Designing an antibody Fv against the Internalin G-like protein of Hathewaya histolytica

An arginine in a loop of this Internalin G-like protein meets aromatic, aliphatic and acidic side chains of the starting antibody all at once. The heavy chain (HC) gathers around that loop, while the light chain (LC) lies along a helix and nearby strand tyrosines.

Target sequence, possibly one domain of the protein: MDWRYIENAKLKEFNFISKKIIDNDITVYTKMPNLEILQFPSNFYTTEQITWLVAKLPNVRGYALRPYIYFERKNGDEFASTLICGKRKPFIYHVDDKQKRRIQRCILKFNDLVDKYRNNPTIIPPT

Starting design: VH: QVQLQQSGAELVKPGASVKISCKASGYTFTYFYINWVKQRPGKGLEWIGQINAGNGNTNYNGKFKGKATLTADKSSSTAYMQFSSLTSEDSAVYFCARQDPLNPRYFDYWGQGTTLTVSS VL: DIQMTQTTSSLSASLGDRVSISCRASQDVVAILNWYQQKPDGTVKLLIHYVRLRQSGVPSRFSGSGFGTDYSLTITNLEQEDIATYFCQQAYDKPFTFGAGTKLEIK

A model of the two together, with the target as the first chain:
């Protein structure tokens, strides 16, 4: 966990607690006109929910409001790694082209879902 | 509204030093990185380095280590880039650009640029 | 360092046209690929990140595509305000690197 994430969460601690109080209804965040930061674990929401939030909250910052989190090589690691954001999504090492293509396919799906929700505002929010 | 306002154009002689400023407004300066980018015609854009405005930590492109020094003043919400031992190769437009550590793979807001001319 | 190549340095097109700007990376950048627009007055703004995610306020006539090492920016229904130089950037590995730019002119 990035220590800067924790510091930012403390500055917006109310937003983190509000997520925990609000069950599966992600629409509550669109009713918060002063929301600037939305923080949640990368595996808490589904890709559909994250992409809906990205589409509806273009000015809100968040660590998991993106397709993936890239980790540079460290501590003698042979490969960089990527955590795909979304419920039950994998942690992938960049060992070969096959794994890099897995990551890229996840990004393309994420982007397609964001476009879907941006272009179709009447779609029922994912649960 | 997020704004990065850079200092004005500089005309300097070879061997001199210069310090270019980038004043931030419209956001909490200490929560973001400031990056610096060099633009010469035909050479495109070159990333010089970044500074964490909150803790002062820096990361440099190896090409600019020992040439550029990045600092930040929290009280004035201003980032600085200082060059030493200037040559004609340093003549360029220099940009500052904001980077959100929560979305660290792109630069979301840019300053207007500062033209540096090094001539004898 | 990862080299970013934009082989086309300039393009001329007519209003209403569709153009595509190419960008090649010297190695796979795993879709960490951005596009910036520099207007003739020198101002720079982010258009697209993660290959095709448009920034707020960027018209839908701008779209990005690509995979692995090969990426493109497509502009449809060209307008006068699209006169600019377009730069790709990889942010997969430091140092972050940019293409040399493609200047778009309207006939």
């Amino acid at each position: 966990m990035d220590w800067r994430y924790i510091e930012n969460a403390k500055l917006k601690e109310f937003n983190f607690i509000s997520k925990k109080i609000i069950d599966n209804d992600i629409t509550v965040y669109t009713k918060m006109p002063n929301l600037e930061i939305l923080q949640f674990p990368s595996n808490f929401y589904t890709t559909e929910q994250i992409t809906w939030l990205v589409a509806k909250l273009p000015n809100v910052r968040g660590y998991a409001l993106r397709p993936y989190i890239y980790f540079e090589r460290k501590n003698g690691d042979e490969f960089a790694s990527t955590l795909i954001c979304g419920k039950r999504k994998p942690f992938i090492y960049h060992v070969d082209d096959k794994q890099k293509r897995r990551i890229q396919r996840c990004i393309l799906k994420f982007n397609d879902l964001v476009d879907k929700y941006r272009n179709n505002p009447t779609i029922i929010p994912p649960t | 509204q997020v704004q990065l306002q850079q200092s004005g154009a500089e005309l300097v002689k070879p061997g001199a030093s210069v310090k270019i400023s980038c004043k931030a407004s419209g956001y909490t300066f200490t929560y973001f990185y400031i990056n610096w980018v060099k633009q010469r015609p035909g050479k495109g854009l070159e990333w010089i380095g970044q500074i964490n405005a909150g803790n002062g930590n820096t990361n440099y492109n190896g090409k600019f280590k020992g040439k550029a020094t990045l600092t930040a003043d929290k009280s004035s919400s201003t980032a600085y880039m200082q060059f030493s031992s200037l040559t004609s190769e340093d003549s360029a437009v220099y940009f500052c650009a904001r980077q959100d550590p929560l979305n660290p793979r792109y630069f979301d807001y840019w300053g207007q640029g500062t033209t540096l001319t090094v001539s004898s | 360092d990862i080299q970013m190549t934009q082989t086309t340095s300039s393009l001329s097109a007519s209003l209403g046209d569709r153009v595509s700007i190419s960008c090649r990376a010297s190695q796979d950048v795993v879709a960490i690929l951005n596009w910036y627009q520099q207007k003739p007055d020198g101002t720079v703004k982010l258009l697209i990140h993660y290959v095709r995610l448009r920034q707020s306020g960027v018209p839908s006539r701008f779209s990005g595509s690509g995979f692995g090492t090969d990426y493109s920016l497509t502009i449809t229904n060209l307008e006068q305000e699209d006169i600019a130089t377009y730069f790709c950037q990889q942010a997969y590995d430091k140092p972050f690197t940019f293409g040399a730019g493609t200047k778009l002119e309207i006939k």

All structures, and all judgments of whether an edit strengthens, weakens or preserves binding, are computed rather than measured. Binder residues carry HC or LC, unprefixed residues are the target's, and numbering is sequential along each chain. Each round edits the reference, the best design so far, and is compared with it.

Round 1. If a variant with HC Asn103 to Gly and LC Arg52 to Asn were made, would it lose grip on the target? Prediction: no, its grip would tighten. In CDR-L2, LC Arg52 rests against Asn111 and forms a salt bridge with Asp112; the shorter asparagine hydrogen-bonds to Asn111 instead. In CDR-H3, HC Asn103 only grazes Gly62, Leu65 and Arg66, so glycine gives up little. HC Tyr31 gains a backbone hydrogen bond with Arg61, and LC Tyr50 reaches Ile107. Neither edit can be credited alone, and both enter the reference.

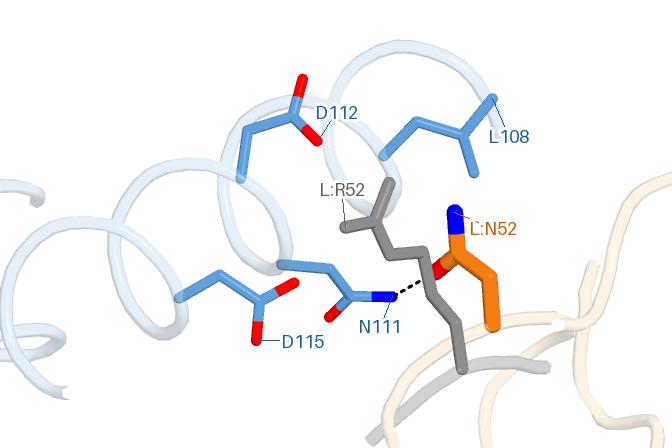
LC Arg52 to Asn near Asn111 and Asp112, with the old side chain gray, the new one orange and target residues blue. Each close-up shows one of several predicted models, with close polar atoms joined by dashes; the description keeps to bonds found in a majority of the models.

Round 2. Does HC Leu102 to Phe make this a weaker binder? Prediction: yes, a weaker binder. This CDR-H3 leucine lies against Arg61 and Tyr63 and makes a backbone hydrogen bond with Arg66. Phenylalanine keeps only Tyr63, and HC Tyr31 loses its bond with Arg61. A branched aliphatic side chain seems to fit beside the arginine better than a rigid ring. The reference stands.

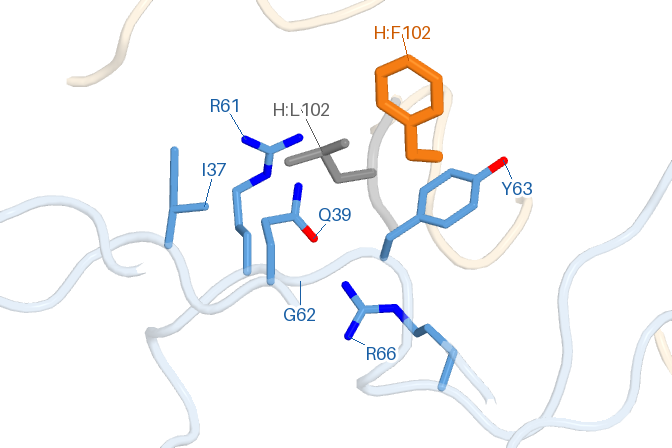
HC Leu102 to Phe, with Arg61, Tyr63 and Arg66.

Round 3. What would you expect from HC Tyr31 to Phe together with HC Leu102 to Ala? Prediction: weaker binding, likely. In CDR-H1, HC Phe31 loses the tyrosine's contact with Ile37 and its backbone bond with Arg61. HC Ala102 keeps the backbone bond with Arg66 but no longer reaches Arg61 or Tyr63. Gains elsewhere, including a salt bridge from LC Arg54 to Asp115, apparently cannot replace the lost packing. Neither edit is kept.

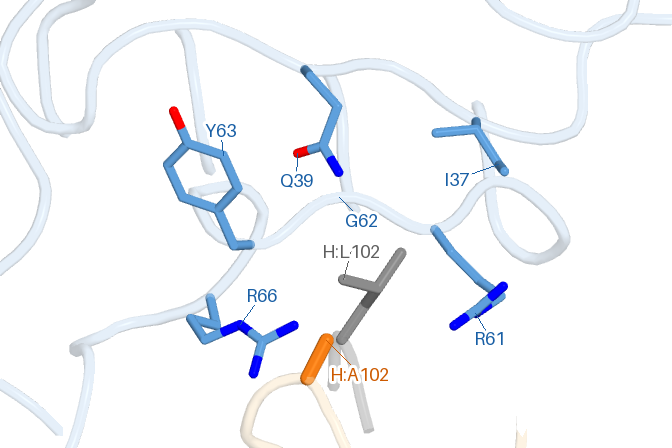
HC Leu102 to Ala, with Arg61, Tyr63 and Arg66.

Round 4. Would an HC Pro101 to Phe variant lose grip? Prediction: no, its grip stays about the same. The CDR-H3 proline merely brushes Arg61 and Arg66, and phenylalanine only brushes Arg66, so little seems at stake in this pose. Other contacts rearrange: LC Tyr50, for example, leaves Pro67 and hydrogen-bonds to Tyr68. The reference is unchanged.

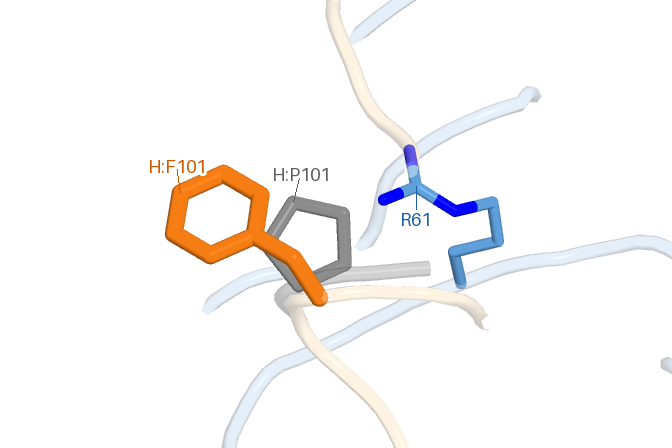
HC Pro101 to Phe, shown with Arg61.

Round 5. Do LC Asp28 to Ser and LC Ala31 to Leu make a weaker binder? Prediction: yes, a weaker one. Both sit in CDR-L1, facing the helix. Serine removes a negative charge near Asp97 but largely gives up the contact with Lys100. Leucine keeps alanine's contacts with Gln104 and Ile107 and adds Leu108. Losing Lys100 or adding bulk may be costly, but the contacts do not settle it. Both edits are dropped.

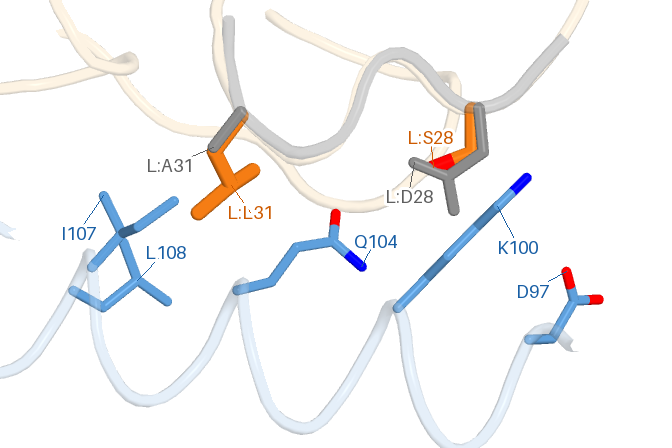
LC Ala31 to Leu and LC Asp28 to Ser, with Asp97, Lys100, Gln104, Ile107 and Leu108.

Round 6. What would you expect if LC Asn52 to Ile and LC Leu53 to Tyr were applied? Prediction: much weaker binding, probably. In the reference, LC Asn52 hydrogen-bonds to Asn111, and LC Leu53 sits against Asn111 and Val114. The variant cannot be placed reliably on the target, so its contacts are unknown. Isoleucine has no side-chain group for hydrogen bonding, and tyrosine might crowd the helix, but either explanation is conjecture. The reference stands.

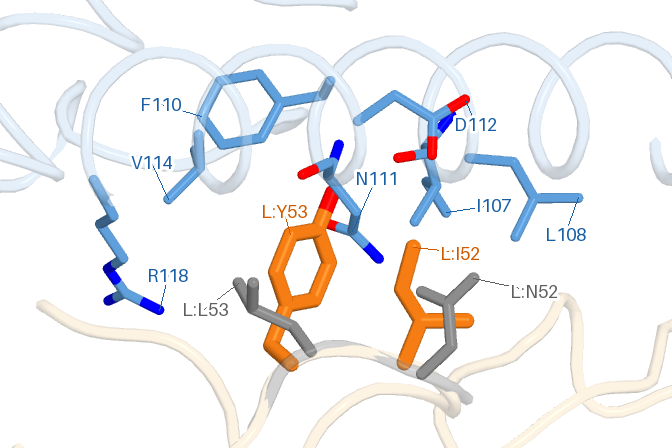
LC Leu53 to Tyr and LC Asn52 to Ile, overlaid on the reference pose near Asn111, Asp112 and Val114.

Round 7. With HC Leu102 to Val and LC Arg54 to Lys, would the binder lose grip? Prediction: yes, its grip would loosen. The shorter valine retains Tyr63 and the backbone bond with Arg66 but loses Arg61. That arginine also loses its packing with HC Asp100 and its bond with HC Tyr31. In CDR-L2, a backbone hydrogen bond with Arg118 fades to a glancing contact. Either conservative edit could be responsible, and neither is kept.

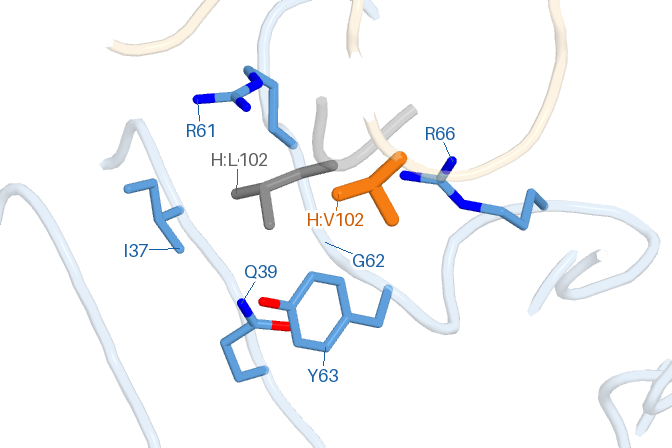
HC Leu102 to Val, with Arg61, Tyr63 and Arg66.

Round 8. Is the binder weaker with HC Leu102 to Tyr and LC Tyr92 to Lys? Prediction: yes, weaker. HC Tyr102 touches Gln39, Gly62 and Tyr63, but not Arg61. In CDR-L3, LC Tyr92 both lies against and hydrogen-bonds with Tyr70 and His94, whereas lysine keeps only the packing with Tyr70. New salt bridges elsewhere, to Lys100 and Asp115, seem not to compensate. Both edits are dropped.

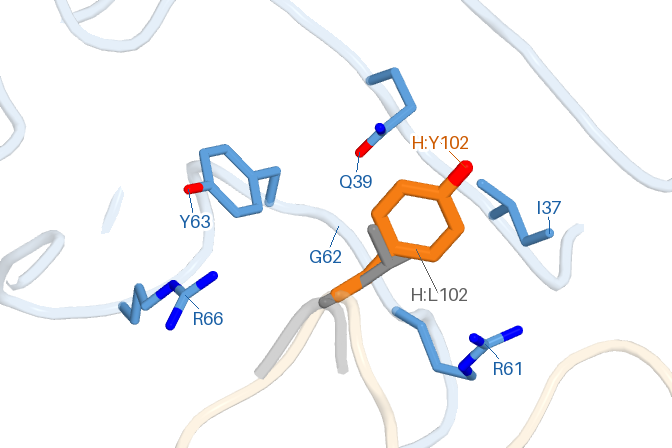
HC Leu102 to Tyr, with Gln39, Arg61, Gly62 and Tyr63.

Round 9. What would you expect from HC Tyr31 to Arg plus HC Leu102 to Phe? Prediction: weaker binding, likely. HC Arg31 preserves the tyrosine's contacts and adds a salt bridge with Glu13, but brings positive charge close to Arg61. HC Phe102 keeps the backbone bond with Arg66 this time, yet again misses Arg61. Since phenylalanine alone is unfavorable in round 2, the arginine's own effect is unclear. The reference stands.

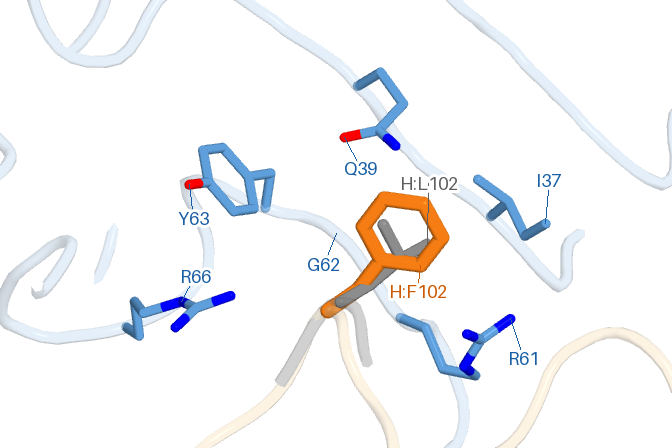
HC Leu102 to Phe, with Ile37, Arg61, Tyr63 and Arg66.

Round 10. If HC Gly103 to Tyr were made, would the binder lose grip? Prediction: no, its grip stays about the same. Where glycine skims Arg66, tyrosine lies against Arg61 and Arg66 and hydrogen-bonds to the Gly62 backbone. However, HC Tyr31 loses its bond with Arg61 and LC Tyr50 leaves Ile107, so gains and losses may cancel. The edit is not carried forward.

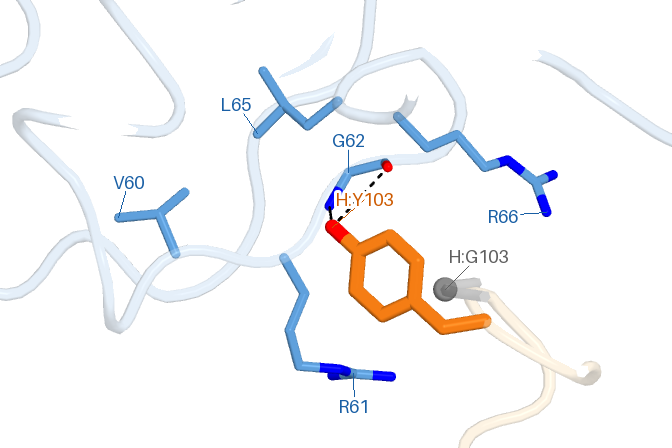
HC Gly103 to Tyr, with Arg61, Gly62 and Arg66.

Round 11. Does HC Gly103 to Asp make a weaker binder? Prediction: not weaker; stronger, in fact. Aspartate settles against Arg66, whose positive charge plausibly favors an acid over the neutral residues tried here. HC Leu102 adds Gly62, and LC Arg54 forms a salt bridge with Asp115. HC Tyr31 loses its backbone bond with Arg61, suggesting that this bond is dispensable. The edit joins the reference.

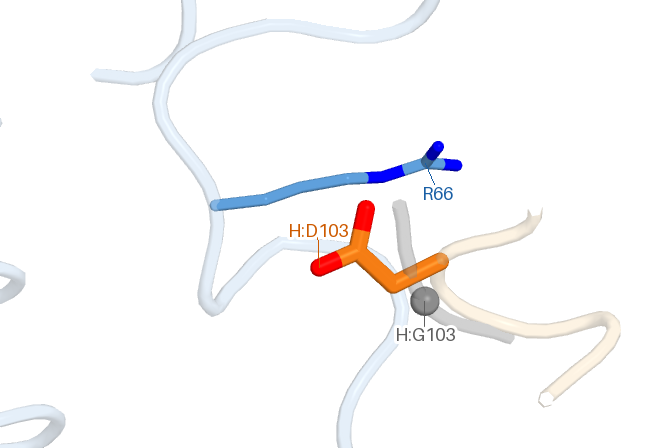
HC Gly103 to Asp, shown with Arg66.

Round 12. What would you expect from HC Pro101 to Phe combined with LC Leu53 to Ala? Prediction: stronger binding, probably. HC Phe101 now finds an aromatic partner in Tyr5, a contact absent in round 4. LC Ala53 gives up Val114 but keeps Asn111, and neighboring LC Asn52 gains a hydrogen bond to the Leu108 backbone. The ring contact, a closer seating of CDR-L2, or both may account for the gain. Both edits enter the reference.

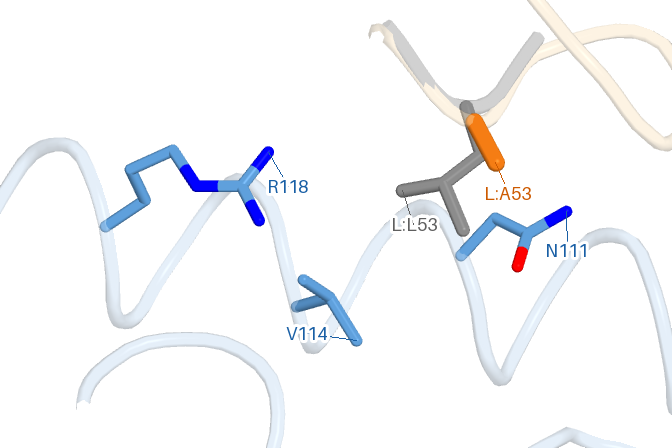
LC Leu53 to Ala, with Asn111, Val114 and Arg118.

Round 13. Would a variant with HC Arg105 to Tyr and LC Ala31 to Tyr lose grip? Prediction: yes, its grip would loosen greatly. In CDR-H3, HC Tyr105 keeps Tyr70 but forfeits the arginine's salt bridge with Glu72. LC Tyr31 leaves Gln104 and reaches Tyr68, Ile103 and Thr82. The binder shifts on the target, and HC Leu102 loses Tyr63. The lost charge pair and a large ring in alanine's place are both plausible causes. Neither edit is kept.

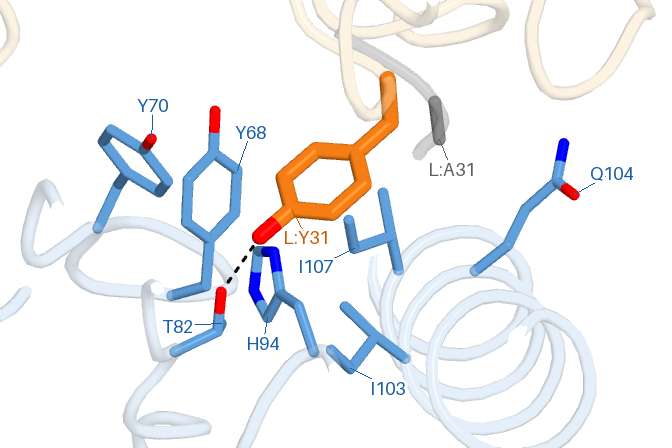
LC Ala31 to Tyr, with Tyr68, Thr82, Ile103, Gln104 and Ile107.

Round 14. Do HC Asn52 to Asp and LC Asn52 to Arg make a weaker binder? Prediction: yes, a far weaker one. In CDR-H2, HC Asn52 has no lasting target contact; aspartate pairs with Arg4 but lies near the like-charged Asp2. LC Arg52 keeps Leu108 and forms a salt bridge with Asp112, yet loses asparagine's hydrogen bonds to Asn111 and Asp112. With round 1, this suggests that the small amide suits the helix better, although neither round isolates it. The reference stands.

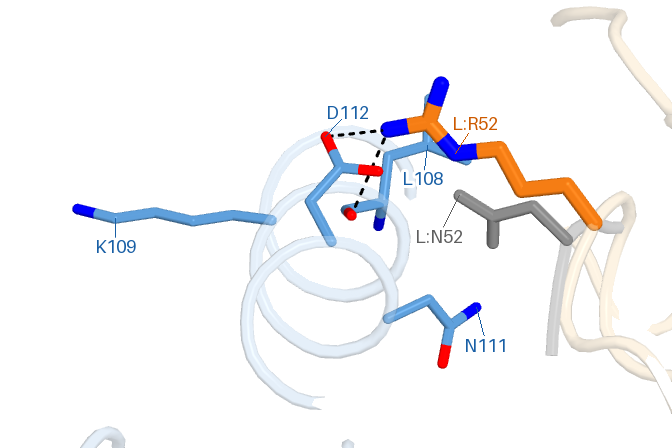
LC Asn52 to Arg, with Leu108, Asn111 and Asp112.

Round 15. What would you expect from LC Asp28 to Lys with LC His49 to Ser? Prediction: much weaker binding, likely. Lysine gains a salt bridge with Asp97, but approaches the positive Arg101 and loses aspartate's contact with Lys100 and hydrogen bond to Gln104. Framework residue LC His49 only grazes Asn111, and serine makes no stable contact. Nearby, LC Tyr50 leaves Pro67 and LC Asn52 loses its bond to Leu108, hinting that the histidine supports CDR-L2. The effects cannot be separated, and both edits are dropped.

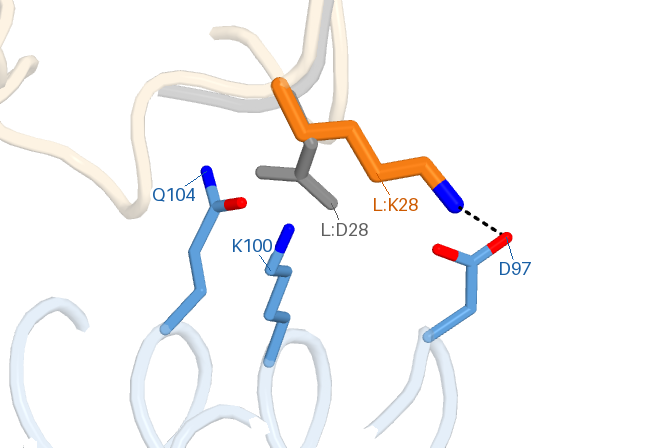
LC Asp28 to Lys, with Asp97, Lys100 and Gln104.

The best design is the reference from round 12, predicted to bind far better than the start. It carries HC Pro101 to Phe, HC Asn103 to Asp, LC Arg52 to Asn and LC Leu53 to Ala, and its interface is modelled with confidence.

Final design: VH: QVQLQQSGAELVKPGASVKISCKASGYTFTYFYINWVKQRPGKGLEWIGQINAGNGNTNYNGKFKGKATLTADKSSSTAYMQFSSLTSEDSAVYFCARQDFLDPRYFDYWGQGTTLTVSS VL: DIQMTQTTSSLSASLGDRVSISCRASQDVVAILNWYQQKPDGTVKLLIHYVNARQSGVPSRFSGSGFGTDYSLTITNLEQEDIATYFCQQAYDKPFTFGAGTKLEIK

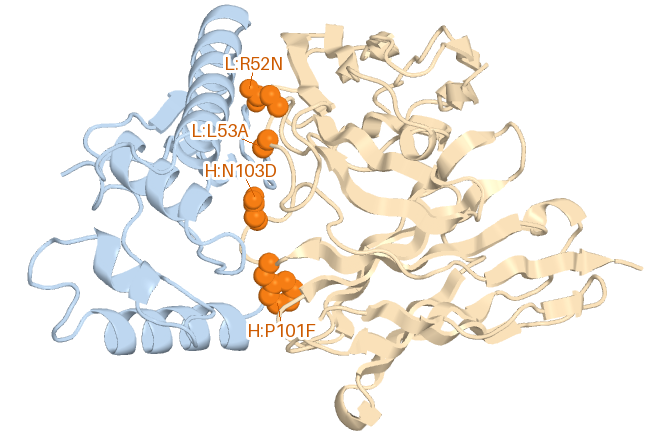
The final complex, with the target pale blue, the binder pale orange and side chains that differ from the start as orange spheres.

At the target's loop, the predictions favor leucine at HC 102; every replacement tried loses its contact with Arg61. Around it, they favor acids facing arginines: in the final model, HC Asp100 forms a salt bridge with Arg61, and HC Asp103 with Arg66. HC Phe32 also flanks Arg61, and a ring at HC 101 may help when it reaches Tyr5. Near the strands, the favored design keeps HC Arg105 paired with Glu72 and LC Tyr92 against Tyr70 and His94.

Along the helix, the predictions favor compact side chains: LC Asp28 by Lys100 and Gln104, alanine at LC 31 and LC 53, and a hydrogen-bonding asparagine at LC 52. These preferences come from paired edits and are less certain. The predictions argue against replacing HC Leu102, adding bulk at LC 31, or trading established packing and hydrogen bonds for a new salt bridge.